The target is a RiboL-PSP-HEPN domain-containing protein from Alphaproteobacteria, possibly just one domain of it, and the binder is an antibody Fv. All structures and binding effects described here come from a model, and none has been measured in an experiment.

The target sequence is: MGRPELVPHLERIDILSQEMQKHIPISLKGVSDFRADLAGLLVVTIVASYESCVKETLISYSFKQSSKFSEYVGRRYDKLNSKIAVNDLCRYCNDFEPSARTKFNNNRKKRKDRINNSLGQDIEKKYQQILDWRHDFAHKALRNTTIEEAIEFHRYAKHVLFAFYDSFNSP

The starting design is: VH: EVQLQQSGAELVRAGSSVKMSCKASGYTFIVFDMNWVKQRPGQGLEWIGYINPDSGDTKYNEKFKGKTTLTVDKSSSTAYMQLRSLTSEDSAVYFCARDLPTVSSYALGYWGQGTTLTVSS VL: DISMTQGTSSLSARLGDRVTISCRASQDVLDEFNWYQQKPDGTVSLLIYYADVLQSGVPSRFSGSGSGTDYSLTISTLEQEDIATYFCQQTLVFPLTFGGGTKLEIK

Predicted complex (target, then binder):
């Protein structure tokens, strides 16, 4: 069970963030500009890993139908260009399987309500904020987060990807 | 190899304080939170809290606020837990535990051997 | 607080048996759910995290399953070294909470 196709991509985030914290810890003085740049690079990596998670979800589903379908999906969805907002994910559900959209809506609502009620955190806002941080860093050279804040937002944002994966690959 | 070596058993009087240690090795100490867990004799496990060794920030189970203080010494890769105003209710085995290599998980991946605390009246 | 209920505090089984230990959370924990093993000498180790992911070094005879509020730990073929107490834990909501434990003994 679980989500084995997502694990390597999520582990990449863990490895990079741990290396940043090891070499440039929050307590180190005189490196605030460097830490701000590292936070931007971390966010770029997080979004790239999220893209890979979306692709693996679609490829995994299509492979269950046929290996030729999964090869087509792999080529068709090779480059998502950060088009992985919730509305984009909804569109992908509709493209692949009508029931996946309904499952995705239900799975997102369940996770959103549960986490908001318990922790006061909105997983979809955190997800979109990560995408916005990546956009602002890549296109506007804006450094609007910290390494620690990006890691915390990722903790909640990943639930959007789990909801998406489960819409295709879960009972 | 990740190892957490805890200080030895303690026999202390009620009303006093005790400070126990957890020395970490085999990983970069400041990257992972150090958690503490209580186990009373014949009972289950109870999470006390964690400390971020880089920032010193702590999170406590509300039941243990005022009873416990978590600290670290970065230079020796050692976490400490101090218990104050000891009563017989504090007699237990105390574990330190490091979270997993994933920064988004609170699972306790690596555990010390435990420190037995006995509080005498 | 989320309470974790292990309905069976003690369980006896024979070597080679398939053993299942259950745990129920008072609320949906969204697979933020772990299993720990405590050996008779007091040593605690993580077996399973995220409901069904085996920790490194854990024998493949251990598996986790479940979702929502209901989770299970299964030992496919019970071995002598599996004599231990097994604890469930949720990590979705602070405070982190454990089940009361299930002591597993060999008949």
């Amino acid at each position: 069970m679980g989500r084995p196709e997502l694990v390597p991509h999520l582990e990449r985030i863990d490895i990079l963030s741990q290396e940043m914290q090891k070499h440039i810890p929050i307590s180190l003085k005189g490196v605030s500009d460097f830490r701000a740049d590292l936070a931007g690079l971390l966010v770029v990596t997080i979004v790239a890993s999220y893209e890979s998670c979306v692709k693996e979800t679609l490829i995994s589903y299509s492979f269950k139908q046929s290996s030729k379908f999964s090869e087509y999906v792999g080529r068709r969805y090779d480059k998502l260009n950060s088009k992985i907002a919730v509305n984009d994910l909804c569109r992908y559900c509709n493209d692949f399987e009508p029931s996946a959209r309904t499952k995705f809506n239900n799975n997102r609502k369940k996770r959103k309500d549960r986490i908001n009620n318990s922790l006061g955190q909105d997983i979809e806002k955190k997800y979109q904020q990560i995408l916005d941080w990546r956009h602002d860093f890549a296109h506007k050279a804006l450094r609007n987060t910290t390494i620690e804040e990006a890691i915390e937002f990722h903790r909640y944002a990943k639930h959007v990807l789990f909801a998406f994966y489960d819409s295709f690959n879960s009972p | 190899e990740v190892q957490l070596q805890q200080s030895g058993a303690e026999l202390v009087r009620a009303g006093s304080s005790v400070k126990m240690s957890c020395k970490a090795s085999g990983y970069t100490f400041i990257v992972f939170d150090m958690n503490w867990v209580k186990q009373r004799p014949g009972q289950g496990l109870e999470w006390i809290g964690y400390i971020n060794p880089d920032s010193g920030d702590t999170k406590y189970n509300e039941k243990f606020k005022g009873k416990t203080t978590l600290t670290v010494d970065k230079s020796s890769s050692t976490a400490y837990m101090q218990l104050r105003s000891l009563t017989s209710e504090d007699s237990a085995v105390y574990f330190c535990a490091r979270d997993l290599p994933t920064v988004s998980s609170y699972a306790l991946g690596y555990w010390g051997q435990g420190t037995t605390l006995t509080v005498s009246s | 607080d989320i309470s974790m209920t292990q309905g069976t505090s003690s369980l006896s089984a024979r070597l080679g048996d398939r053993v299942t230990i259950s745990c129920r959370a008072s609320q949906d924990v969204l697979d933020e759910f772990n299993w720990y093993q405590q050996k008779p000498d007091g040593t605690v180790s993580l077996l399973i995290y995220y409901a069904d992911v085996l920790q490194s070094g854990v024998p493949s005879r251990f598996s986790g399953s479940g979702s929502g509020t209901d989770y299970s730990l299964t030992i496919s073929t019970l071995e002598q070294e599996d004599i231990a107490t097994y604890f469930c834990q949720q990590t979705l909501v602070f405070p982190l909470t454990f089940g009361g434990g299930t002591k597993l003994e060999i008949k």

Heavy-chain residues carry the prefix H:, light-chain residues carry L:, and target residues have none. Numbering runs sequentially along each chain and follows no antibody scheme.

The Fv lies across a mostly helical surface. H:Val31 and H:Phe32 rest against Gln18, while H:Asp54 hydrogen-bonds to the loop at Ile26 and Ser27. CDR-H3 reaches Asp14, Ile151, Arg155 and Lys158. The light chain faces a basic region, where L:Leu30 sits among Arg111, Arg114, Ile115 and His159, and L:Asp31 and L:Glu32 form salt bridges with Arg3 and Lys158, respectively. Each round makes substitutions in the template, the best design so far, and is judged against it.

What happens if we change H:proline 101 to glycine, in CDR-H3? Predicted binding is stronger. The proline's backbone hydrogen-bonded to Gln18, whereas glycine only grazes Asp14. Its neighbours shift, however: the backbone of H:Thr102 now bonds to Asp14, and H:Val103 leaves Ile151 for Leu10 and Glu11. Proline restricts the backbone, so removing it may let the loop settle better against the helix. This design becomes the template.

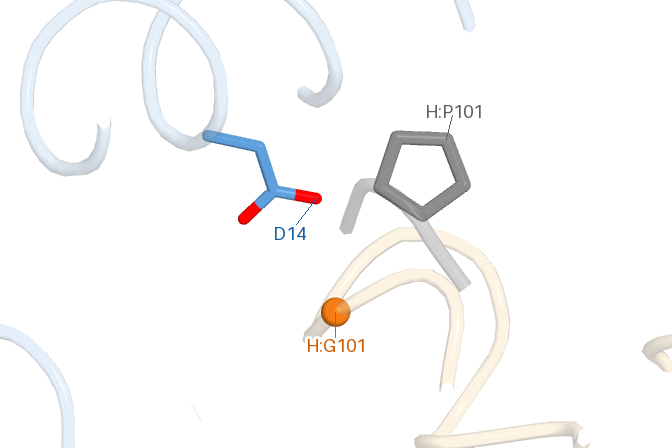
H:proline 101 to glycine near Asp14, with the old binder laid onto the new pose, the old side chain in gray, the new one in orange and target residues in blue. Only one of the repeated predictions is pictured each time, with dashes for its possible hydrogen bonds; the text goes by what most predictions agree on, which may be fewer bonds.

How about L:glutamate 32 to lysine, in CDR-L1? The variant is far less likely to bind, by the model. In the template, the glutamate touches and hydrogen-bonds to His159, and in the starting design it paired with Lys158. With lysine, the model cannot place the antibody reliably, so there are no new contacts to read. A reasonable inference is that a positive charge is repelled by this basic surface. We keep the glutamate.

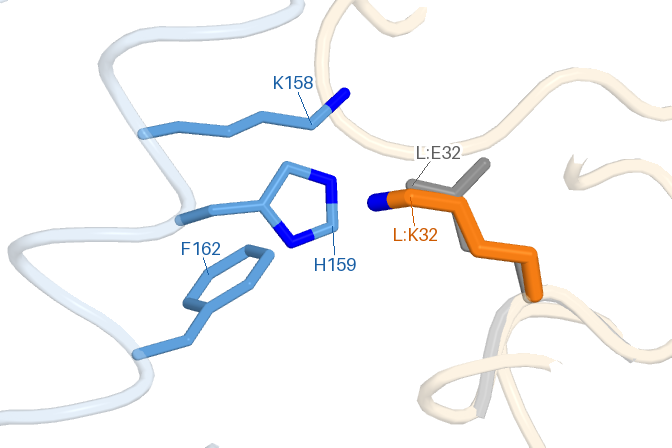
L:glutamate 32 to lysine, with the variant laid onto the earlier design's pose beside Lys158, His159 and Phe162.

What does L:leucine 30 to methionine do in the same loop? It is expected to reduce affinity. Leucine lies against Arg111, Arg114, Ile115 and His159. Methionine keeps the arginines and reaches Lys110, but gives up Ile115 and His159. Both side chains are hydrophobic, so shape is the likely difference, with branched leucine filling a recess that the flexible methionine drifts out of. Leucine stays.

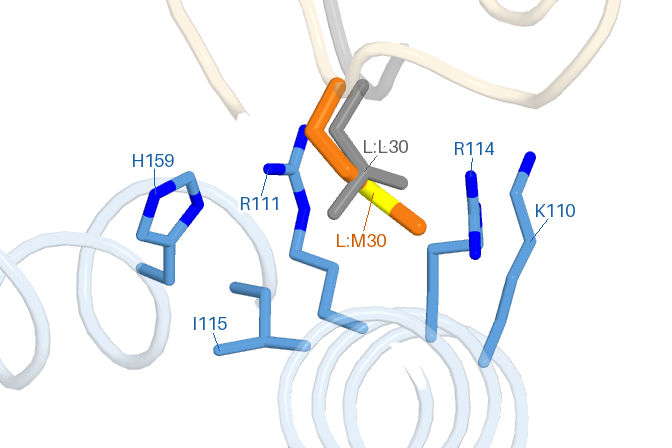
L:leucine 30 to methionine among Lys110, Arg111, Arg114, Ile115 and His159.

Suppose we combine H:threonine 102 to arginine with L:leucine 92 to tyrosine: what then? Predicted binding is much weaker. The threonine, in CDR-H3, bonds to Asp14 through both side chain and backbone, bonds to Lys158 through its backbone, and touches His154. The leucine, in CDR-L3, leans on Arg114. The variant yields no trustworthy pose. Both replacements are bulkier and could crowd the interface, but we cannot say which is responsible, and neither is kept.

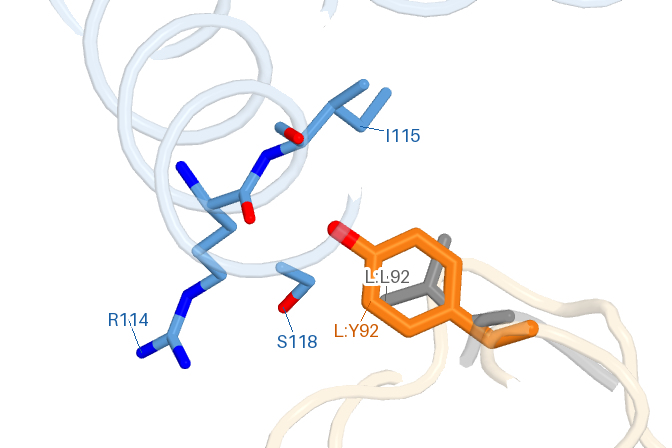
L:leucine 92 to tyrosine near Arg114, Ile115 and Ser118.

Does L:alanine 51 to lysine, in CDR-L2, make a difference? It is predicted to be harmful. Neither residue holds a lasting contact with the target. Elsewhere, H:Thr102 loses its backbone bond to Asp14 and H:Val103 moves from Leu10 to His154, while H:Gly101 gains a backbone bond to Gln18. These mixed, indirect changes do not clearly explain the result. The template is unchanged.

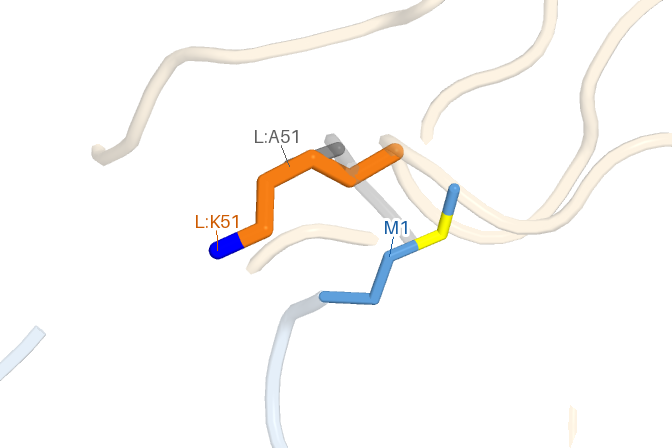
L:alanine 51 to lysine, shown with Met1.

And one position along, what of L:aspartate 52 to tyrosine? This substitution is expected to enhance affinity. Aspartate touched Met1 and hydrogen-bonded to the backbone of Gly2. Tyrosine gives up that bond and lies against both residues, so a broad ring may suit the target's N-terminus better than a small charged group. In addition, H:Tyr106 gains a hydrogen bond to Arg155, and L:Asp31 no longer sits close to the like charge of Asp166, although H:Val103 loses touch with Glu11. The tyrosine joins H:Gly101 in the template.

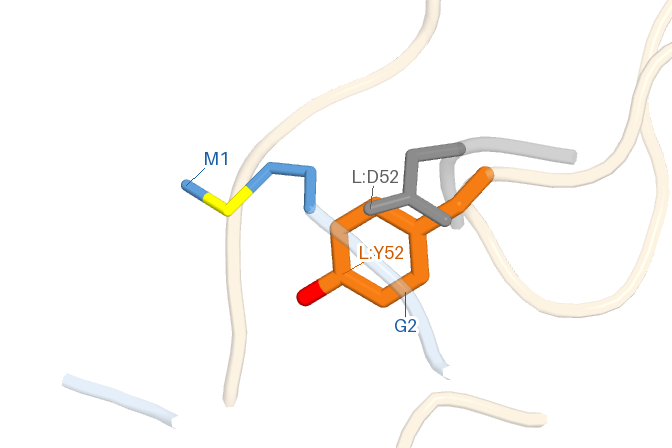
L:aspartate 52 to tyrosine beside Met1 and Gly2.

What follows from L:aspartate 28 to serine, back in CDR-L1? Predicted binding is about the same. Both residues hydrogen-bond to Arg114 through the backbone, which probably explains why the side chain's charge matters so little. The bonds from H:Lys74 to Ser27 and from H:Tyr106 to Arg155 disappear at no evident cost. With nothing gained, the template keeps its aspartate.

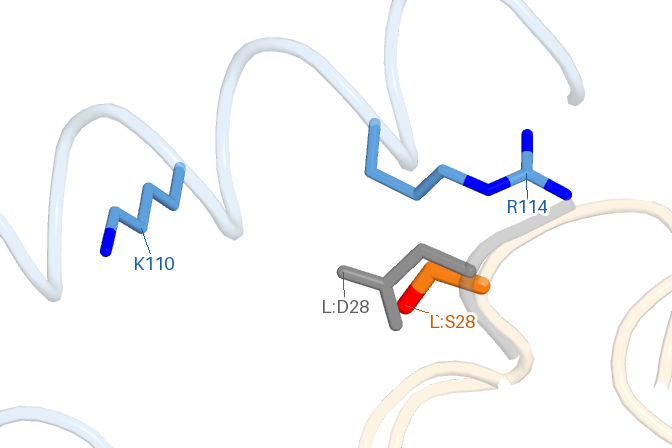
L:aspartate 28 to serine near Lys110 and Arg114.

How does the model respond to H:valine 103 to isoleucine, in CDR-H3? The substitution is predicted to be harmless, though it brings no benefit. Each residue nestles against Leu10 and Asp14 and bonds to Asp14 through its backbone. The extra carbon apparently fits without finding anything new to touch. Valine remains.

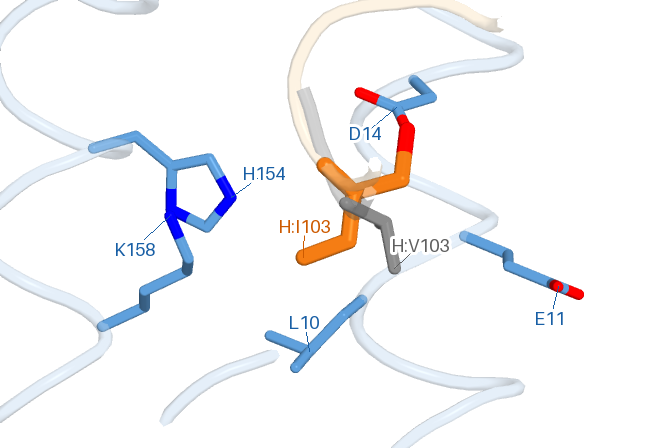
H:valine 103 to isoleucine, surrounded by Leu10, Glu11, Asp14, His154 and Lys158.

What if H:phenylalanine 32 to glutamate, in CDR-H1, comes together with H:threonine 102 to lysine? The pair is expected to reduce affinity. The phenylalanine ring rested on Gln18, which glutamate only brushes, and H:Val31 also loses its contact there. Lysine forms a salt bridge with Glu11 and touches Asp14, but the threonine's hydrogen bonds to Asp14 and Lys158 are gone, as is its contact with Ile151. A new salt bridge does not guarantee a better design. This round cannot divide the cost between the substitutions, and both are dropped.

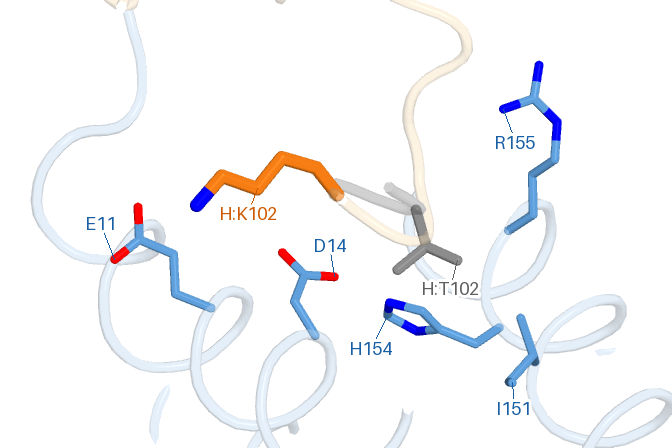
H:threonine 102 to lysine among Glu11, Asp14, Ile151, His154 and Arg155.

Where do we land with H:phenylalanine 32 to glycine and L:tyrosine 49 to glutamate? By the model, this design is much less likely to bind. Glycine has no side chain to lay against Gln18. The tyrosine, a framework residue, only skimmed Glu11, and its replacement makes no stable contact. H:Thr102 also loses its side-chain bond to Asp14. Removing the ring and placing an acid near Glu11 could each contribute, but their effects are not separated here. Neither is carried forward.

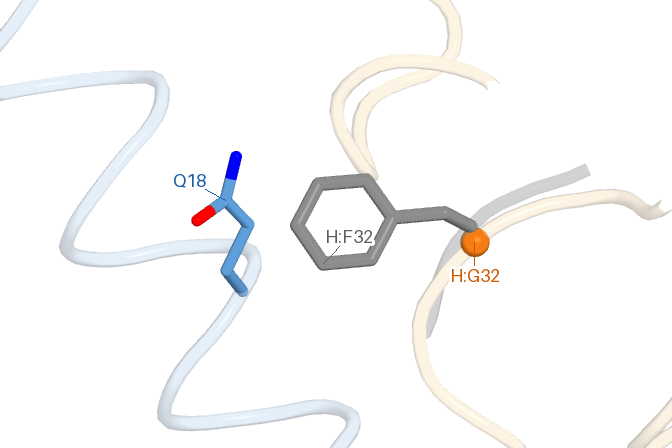
H:phenylalanine 32 to glycine beside Gln18.

What is the effect of L:aspartate 31 to leucine, in CDR-L1? It is predicted to be very harmful. Aspartate forms a salt bridge with Arg3. Leucine is similar in size and still touches that arginine, but cannot pair with its charge, and a new contact between L:Val93 and Ser118 does not compensate. The charge therefore seems to be what counts here, and the aspartate stays.

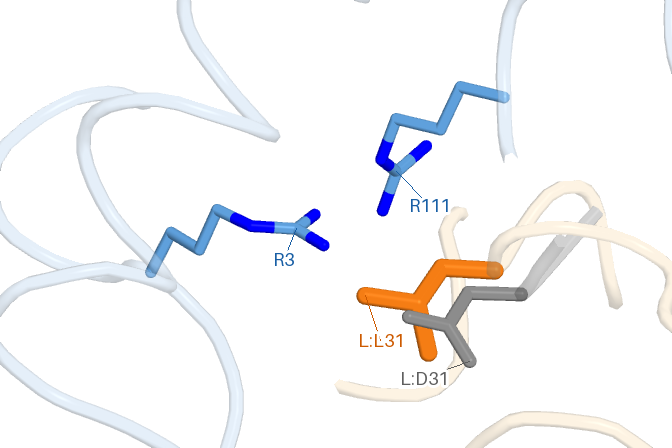
L:aspartate 31 to leucine near Arg3 and Arg111.

What about H:phenylalanine 32 to serine, on its own? Predicted binding is weaker. Serine makes no lasting contact where the ring covered Gln18, and the bond from H:Tyr106 to Arg155 is lost too. This single substitution suggests that the ring contributes in its own right, which fits the earlier pairs containing glutamate or glycine here without proving how much of their loss it caused. We keep phenylalanine.

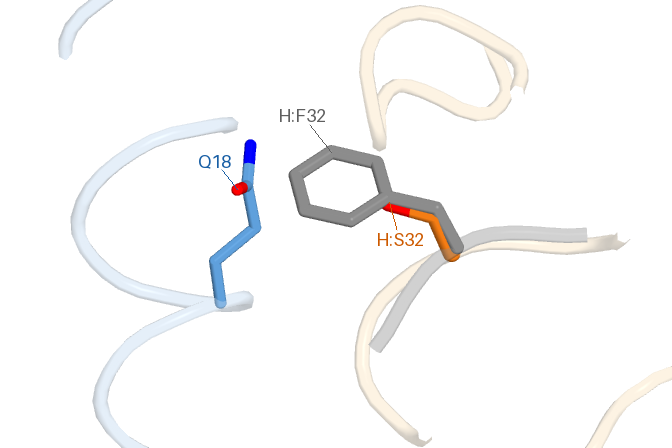
H:phenylalanine 32 to serine next to Gln18.

How does H:tyrosine 106 to isoleucine, in CDR-H3, compare? Expected affinity is essentially unchanged. Tyrosine hydrogen-bonds to Arg155, whereas isoleucine hardly reaches it. H:Thr102 loses its side-chain bond to Asp14, and H:Ser104 gains a backbone bond to Lys158. The tyrosine's bond looks dispensable, as it did when L:Asp28 became serine. The template stays as it is.

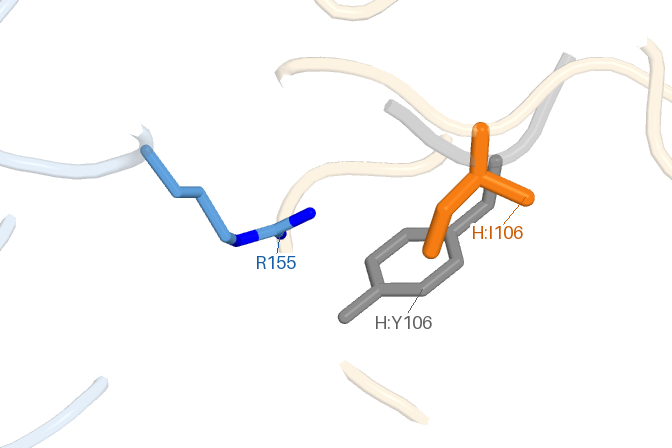
H:tyrosine 106 to isoleucine beside Arg155.

What comes of H:glycine 101 to histidine together with L:tyrosine 50 to tryptophan? The variant is more likely to bind, by the model. Glycine only brushed Gln18 in the template, while histidine hydrogen-bonds to Glu11 and lies against Glu11 and Asp14. In CDR-L2, the tyrosine touched Phe162, and tryptophan instead covers Val7. H:Thr102 adds a bond to Ser17 and contact with Gln18, and the backbone of H:Ser104 bonds to Asp14. A polar ring plausibly suits the acidic patch, and a large aromatic one the nonpolar valine, but neither substitution can take the credit alone. Both enter the template.

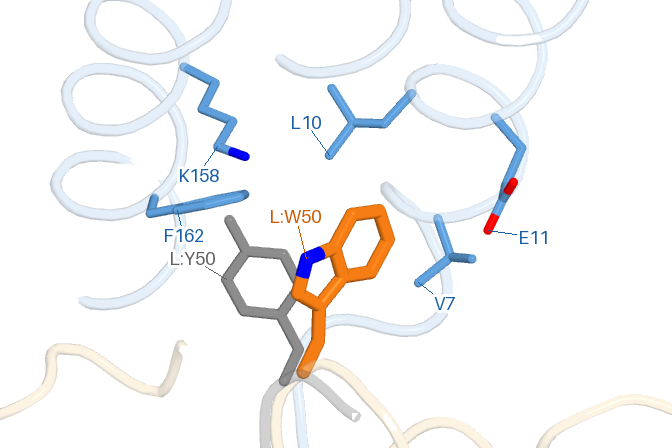
L:tyrosine 50 to tryptophan, shown with Val7, Leu10, Glu11, Lys158 and Phe162.

This last template is the best design overall. It differs from the start by H:proline 101 to histidine, L:tyrosine 50 to tryptophan and L:aspartate 52 to tyrosine. Its predicted binding is much stronger than the starting design's, and the model is confident in the interface.

Its sequence is: VH: EVQLQQSGAELVRAGSSVKMSCKASGYTFIVFDMNWVKQRPGQGLEWIGYINPDSGDTKYNEKFKGKTTLTVDKSSSTAYMQLRSLTSEDSAVYFCARDLHTVSSYALGYWGQGTTLTVSS VL: DISMTQGTSSLSARLGDRVTISCRASQDVLDEFNWYQQKPDGTVSLLIYWAYVLQSGVPSRFSGSGSGTDYSLTISTLEQEDIATYFCQQTLVFPLTFGGGTKLEIK

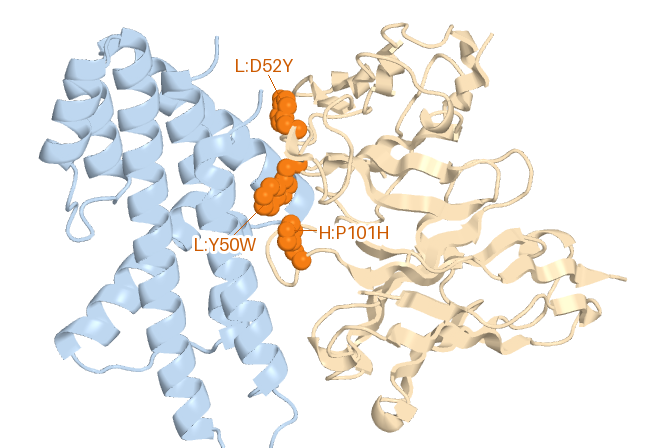
The whole final complex, with the target in pale blue, the binder in pale orange and the side chains that differ from the start as orange spheres.

So what does this target want from a binder? On its basic side, the predictions favor acids at L:31 and L:32, facing Arg3 and Lys158, and a branched leucine at L:30 against Ile115, His159 and the neighbouring arginines. They favor aromatic rings at L:52, over Met1 and Gly2, and at H:32, over Gln18. Along the first helix, they favor a CDR-H3 that hydrogen-bonds to Asp14, with no proline at H:101 and, on the evidence of paired substitutions only, a small threonine at H:102. Histidine at H:101, facing Glu11, and tryptophan at L:50, on Val7, are favored as a pair.

There is some latitude at L:28, H:103 and H:106. The predictions argue against removing the charge at L:31, reversing it at L:32, putting methionine at L:30 or lysine at L:51, and giving up the ring at H:32. Long basic side chains at H:102 also call for caution, though they were tried only alongside other substitutions.